The target is the chromosome partitioning protein of Salinibacter ruber.

Target sequence: MGRIALINNKGGVGKTTTATHLADGFVREGRDALLVDLDAQASASLSLGCEREDLEPSIATCLYEEISVEKVIRTPPGSDVDLITGSARLQNADVRLAGELGRERILQEVLKEVDSQYDHVILDCPPSLSLIPINAIVASDWLVVPVEPHYLALEGVGSMLDTVESIKKEIGDSARLLGIVVTRADFRAKATKQAIEMLRREHGDTIFDTVVRGNVRVSEASSYGTTVFNHSPNSTGAEAYHKLTKEVLNRLDQ

Starting minibinder: MKTFAEDVLELLKEALEAGPEKIPEFQKKFIEILKKHGLGEAYTEEEANQSFNFLYNLYLYAKR

The two are predicted to dock like this:
């Protein structure tokens, strides 16, 4: 049981895709899972088949209007996972929450209501570095960090995570990195294998064994409003996310 | 020699004492820390500034 934030301040690293596929994968493994879309563009919500005109009520409703999360949970067309949608209203979070006491903990307080209902809560965090990502980190037990397969990108993420850990130690609470997942790998490039092998020697268990390749079936699934598990269940993309799902669950159960 | 995290934590302490109007000055100092630790190519200037803002706000939260 616990809450997992998908975090990376770089866009385009497969964060939303990883979030939706872990959430759907957990349900397919018999876990009760909730996906929370924290993005103003609502990419996770739309990729699971929600319509832009039908995103409200959303997580913004809970954060701004103090409405119970149970009133905003839905099942999207593209998956059996429970979902709280994102909304364009999240664009104003910094302004709307700026004067609130405990503004960094609002999401944590909102999500406590559902702790007994779900084995896993997955937070898809926006790439912006605003109050929403801070709320997601404060609310989470675990971080999963998708990165591209470049040695410098992986080393940069490691250094940033060490800094986050140091800051959290000053408040007497330790953050738990569940792992770094290499995404968008192209093994036709010789340097990709070498970068991954070197970083595993340096960082060991920090990097998940599963590597997710670039895969057109995964993008196609999003266009059809579902996950690759439904769209192309026998594809290499489905196999990769299935393996990642099992690896994540194995680390959580330890 | 100080680690990346030690350099940045020291910078964040100074930035918090200086106040939010000085953030652009400390964003530039953060970029210099990235360069010092071989990470100058890992981030664009925009990404570095965003990363600094995130760390600053997390540090501010930790100190409340």
């Amino acid at each position: 049981m616990g809450r997992i934030a998908l975090i990376n301040n770089k866009g385009g690293v497969g964060k939303t895709t990883t979030a939706t596929h872990l959430a759907d994968g957990f349900v397919r493994e018999g876990r009760d899972a909730l996906l929370v879309d924290l993005d103003a563009q609502a990419s996770a919500s739309l990729s699971l088949g929600c319509e832009r005109e039908d995103l409200e009520p959303s997580i913004a409703t809970c954060l701004y209007e103090e409405i119970s999360v149970e009133k905003v949970i839905r099942t999207p067309p593209g998956s059996d996972v429970d979902l709280i949608t994102g909304s364009a209203r999240l664009q104003n979070a910094d302004v709307r929450l700026a004067g609130e006491l405990g503004r960094e903990r609002i999401l944590q307080e909102v999500l406590k209501e559902v702790d007994s209902q779900y084995d896993h809560v997955i937070l898809d965090c926006p790439p912006s570095l605003s109050l929403i990502p801070i709320n997601a980190i404060v609310a989470s037990d675990w971080l999963v960090v998708p990165v591209e397969p470049h040695y410098l990108a992986l080393e940069g993420v490691g250094s940033m995570l060490d800094t986050v850990e140091s800051i959290k130690k000053e408040i007497g609470d330790s953050a738990r990195l569940l792992g770094i997942v290499v995404t968008r790998a192209d093994f036709r490039a010789k340097a990709t294998k070498q970068a991954i092998e070197m970083l595993r020697r340096e960082h060991g268990d920090t990097i998940f064994d599963t590597v997710v390749r670039g895969n057109v079936r995964v993008s196609e699934a999003s266009s059809y409003g579902t996950t690759v598990f439904n769209h192309s269940p026998n594809s290499t993309g489905a196999e990769a996310y299935h393996k990642l799902t099992k690896e994540v669950l194995n680390r959580l159960d330890q | 020699m100080k680690t990346f995290a030690e350099d940045v934590l020291e910078l964040l302490k100074e930035a918090l004492e200086a106040g939010p109007e000085k953030i652009p000055e400390f964003q530039k100092k953060f970029i210099e820390i990235l360069k010092k630790h071989g990470l100058g190519e890992a981030y664009t200037e925009e990404e570095a500034n965003q990363s600094f803002n995130f760390l600053y706000n997390l540090y501010l939260y930790a100190k409340r």

Every structure and effect described here is predicted, and none is measured.

## Round 1: L39 and E47

The binder takes L39→E and E47→Q. Its loop residue L39 rests against target E155 and G156, while E47, in helix 3, grazes target K10. The pair is predicted to impair binding and is dropped. No reliable pose emerges, but a carboxylate at position 39 would plausibly be repelled by target E155.

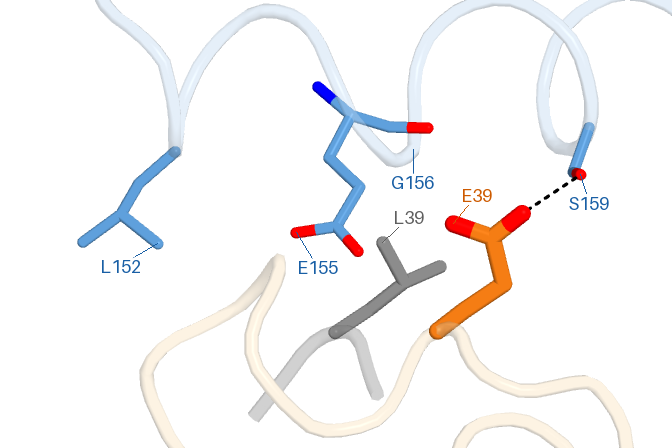
L39→E near target E155 and G156, with the old side chain gray, the new one orange and target residues blue. Here and below, any dashes link polar atoms that lie close in one sampled model; the description keeps to bonds found in a majority of the models.

## Round 2: A42

A42→Y enlarges a loop residue that touches target L152 and makes a backbone hydrogen bond to target K10. The result is a predicted gain, and this design becomes the parent. Y42 keeps both interactions, adds packing against target K10 and A153, and hydrogen-bonds to target E148. The ring probably covers surface that alanine cannot reach.

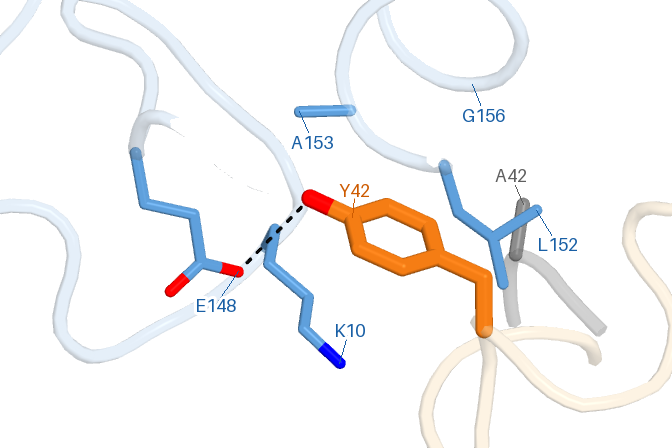
A42→Y beside target K10, E148, L152 and A153.

## Round 3: E47 and F54

In helix 3, E47→A replaces a residue now salt-bridged to target K10, and F54→R replaces a ring lying on target P133, I134 and I137. A large predicted loss follows, so the parent stays. The variant cannot be placed with confidence. Losing the ion pair and pushing a charge into a nonpolar patch could both contribute.

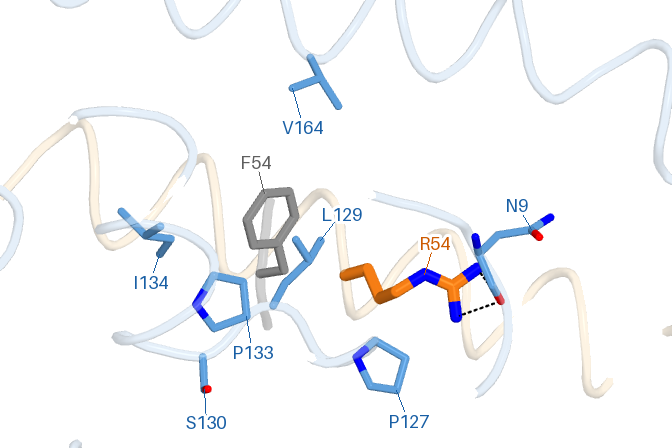
F54→R near target L129, P133 and I134.

## Round 4: S51 and L58

S51→E and L58→I both lie in helix 3, where S51 brushes target N9 and M160, and L58 meets target V164 and I167. Together they are predicted to destabilize the complex severely, and neither is kept. Without a dependable pose, the explanation is tentative: glutamate may be too large and charged for its site, or isoleucine's branching may spoil the fit.

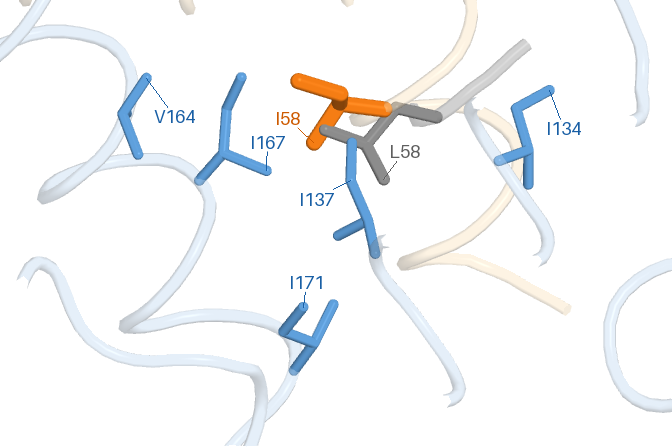
L58→I among target I134, V164, I167 and I171.

## Round 5: Y42 and K63

Y42→Q alters the loop's contact with target K10, E148, L152 and A153, while K63→R alters a helix 3 residue just reaching target E170. The combination is predicted to impair binding, leaving the parent in place. Its new contacts are uncertain. Arginine preserves the charge, so the lost ring seems the likelier cause, though the edits are not separated.

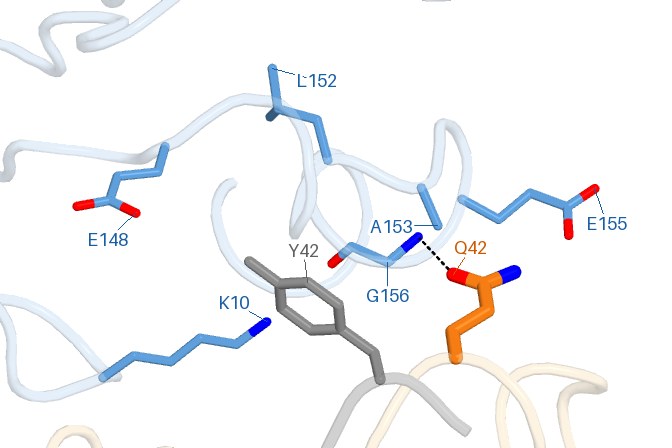
Y42→Q near target K10, E148 and L152.

## Round 6: L12 and Y42

L12→A shortens a helix 1 residue in slight contact with target I167, and Y42→F removes the hydroxyl from the residue bonded to target E148. The predicted loss is large, and both are discarded. No trustworthy pose shows why. The missing hydrogen bond might matter, as might any support L12 gives the binder's own fold.

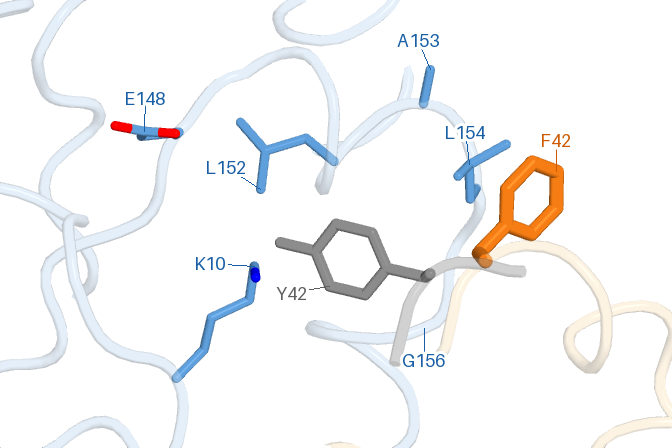
Y42→F beside target K10, E148 and A153.

## Round 7: Y43 and L58

Y43→T shrinks a loop residue lying against target G156 and M160, and L58→I reshapes the contact with target V164 and I167. This pairing is predicted to destabilize the complex and is set aside. Its placement is unresolved, but threonine would probably cover less surface. Both variants containing I58 lose ground, although neither tests it alone.

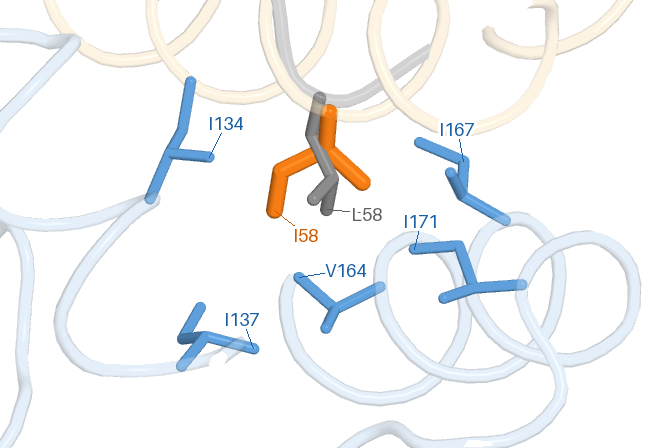
L58→I near target V164 and I167, with the variant overlaid on the parent's pose.

## Round 8: A5 and Y61

A5→K changes a helix 1 residue facing target D162 and T163. In helix 3, Y61→F changes a ring that contacts target E104, R105, V138 and I171 and hydrogen-bonds to R105. These edits are predicted to improve binding greatly, giving a new parent.

K5 forms a salt bridge with target D162, while F61 keeps its packing except at target V138 and gives up the hydrogen bond. Elsewhere, binder E47 gains a hydrogen bond to the target G11 backbone, and binder Y42 reaches target H150. The new charge pair is an appealing explanation, but the credit cannot be divided.

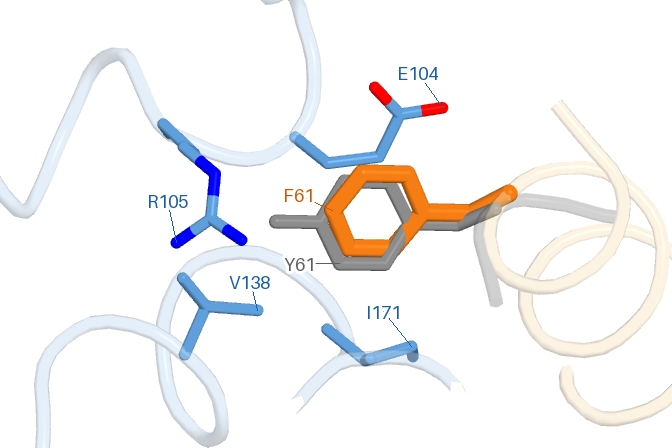
Y61→F among target E104, R105, V138 and I171.

## Round 9: Y42 and Y43

Y42→M and Y43→W replace both loop tyrosines, the first touching target K10, H150, L152 and A153, the second target K10, G156 and M160. Predicted binding is about unchanged, and the parent is retained. M42 meets target L152 and G156 without the backbone bond to K10, while W43 covers target K10 and M160. Other bulky, largely nonpolar side chains can apparently serve here, at least in combination.

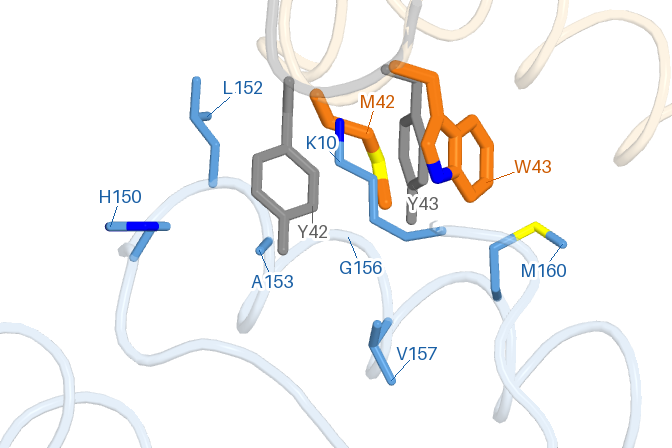
Y42→M and Y43→W near target K10, L152, G156 and M160.

## Round 10: K5 and A62

K5→N removes the charge paired with target D162, and A62→L enlarges a helix 3 residue against target I171. They bring a large predicted loss and are not carried forward. The binding geometry is uncertain, but asparagine cannot make the salt bridge, and leucine may crowd a close approach.

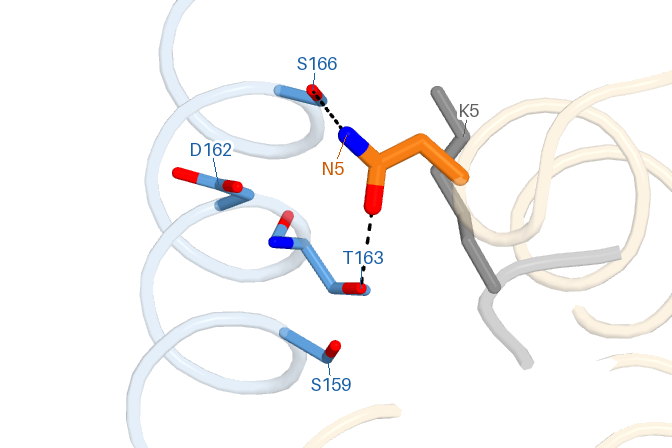
K5→N near target D162, T163 and S166.

## Round 11: L12 and A62

L12→I and A62→N modify a marginal contact with target I167 and the packing against target I171, respectively. The pair is predicted to impair binding sharply, so the parent stands. I12 makes no consistent target contact, N62 still meets target I171, and binder L58 loses that residue. Binder K5 also loses its salt bridge. A larger residue at 62 may shift the binder, which would fit round 10, though neither round isolates it.

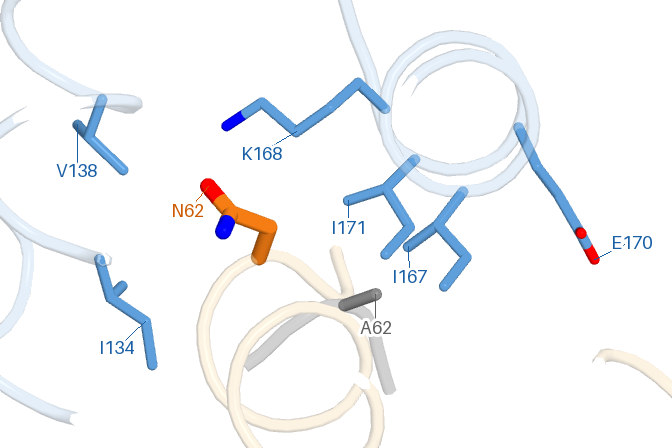
A62→N near target I167, E170 and I171.

## Round 12: F4 and Y42

F4→Y adds a hydroxyl to a helix 1 ring resting on target S159 and M160, while Y42→Q replaces the ring against target K10, H150, L152 and A153. The outcome is a large predicted loss, and both are rejected. No convincing pose is found. Burying the hydroxyl may be costly, and glutamine may be too polar for the loop site.

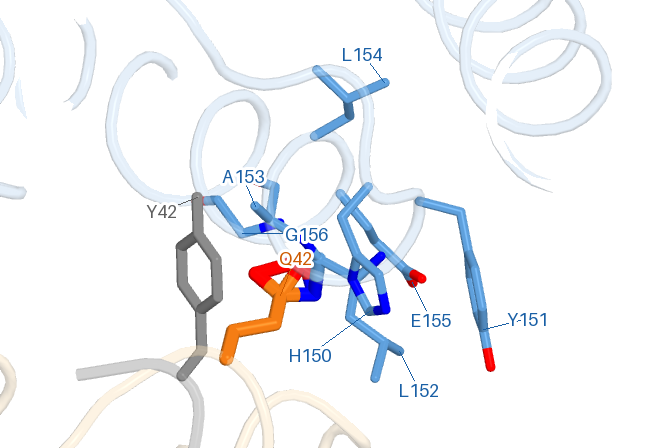
Y42→Q beside target H150, L152 and A153.

## Round 13: Y43 and F54

Y43→W enlarges the ring against target K10, G156 and M160, and F54→T removes the one against target P133, I134 and I137. This is predicted to destabilize the complex greatly, and the parent remains. W43 still contacts target G156 and M160, but T54 only skims target N9 and I134. Since W43 is tolerated alongside M42 in round 9, the lost F54 packing is the likelier cause.

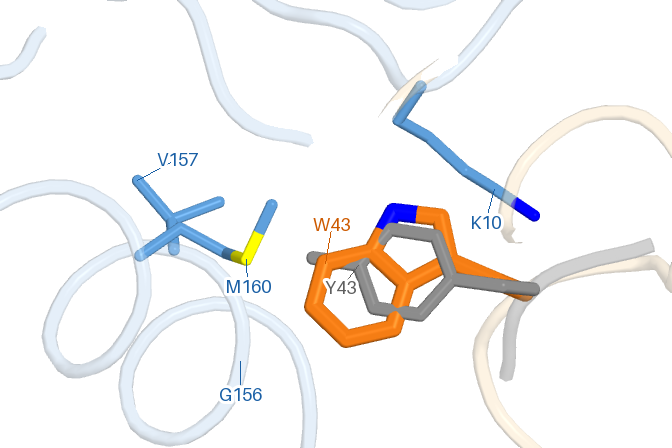
Y43→W near target K10, G156 and M160.

## Round 14: F4

F4→L alone changes the side chain lying across target S159 and M160. It is predicted to impair binding severely and is not adopted. L4 reaches only target S159, binder Y43 also loses target M160, and the salt bridge from binder K5 disappears. Hydrophobicity alone seems insufficient: the ring's size and shape may hold neighboring contacts in position.

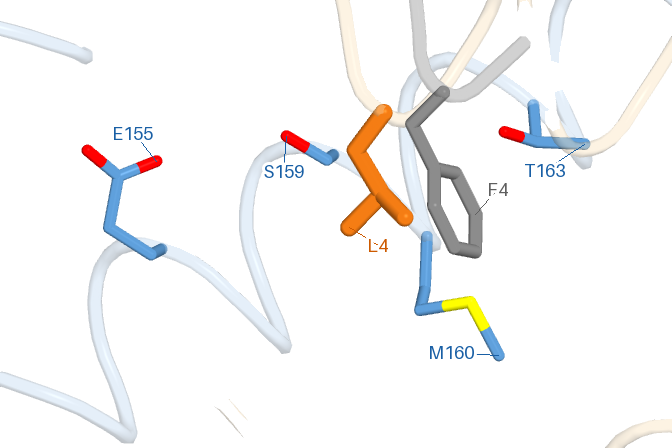
F4→L beside target S159 and M160.

## Round 15: L9 and Q50

L9→I reshapes a helix 1 contact with target I167, and Q50→N shortens a helix 3 residue touching target S128. Together they are predicted to stabilize the complex, and both are kept. Each retains its partner, while binder Y42 loses target H150, so the contacts do not explain the gain.

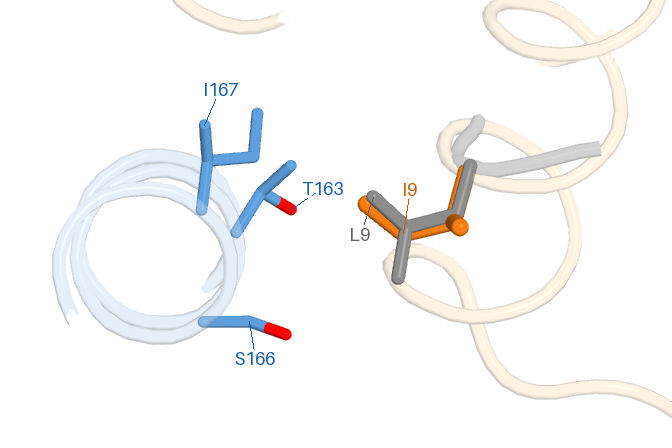
L9→I near target T163, S166 and I167.

## What the predictions favor

The best design comes from round 15. It carries A5→K, L9→I, A42→Y, Q50→N and Y61→F, with a confidently modelled interface and a large predicted gain over the start.

Final sequence: MKTFKEDVIELLKEALEAGPEKIPEFQKKFIEILKKHGLGEYYTEEEANNSFNFLYNLYLFAKR

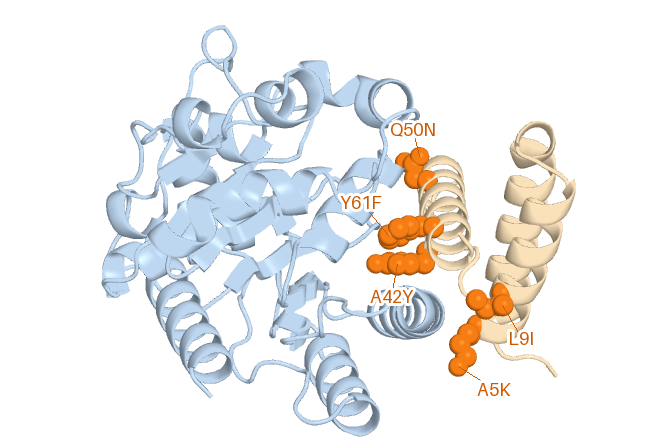
The final complex, with the target pale blue, the binder pale orange and side chains that differ from the start as orange spheres.

The predictions favor a nonpolar center, with binder F4 on target S159 and M160, binder F54 on target P133, I134 and I137, and binder L58 among target I134, V164, I167 and I171. Of these, only F4 is tested alone. Nearby, they favor binder I9 against target I167, and binder F61 and a small A62 against target I171.

In the binder loop, they favor nonpolar L39 and bulk at 42 and 43. Tyrosine at 42 outperforms alanine, though the M42 and W43 pair does about as well as two tyrosines. Around this packing, complementary charges link binder K5, E47 and K63 to target D162, K10 and E170, respectively.

The clearest edit to avoid is F4→L. On the weaker evidence of paired edits, the predictions also disfavor tyrosine at 4, asparagine at 5, replacing L12, glutamate at 39 or 51, glutamine or phenylalanine at 42, threonine at 43, polar or charged residues at 54, isoleucine at 58 and larger side chains at 62.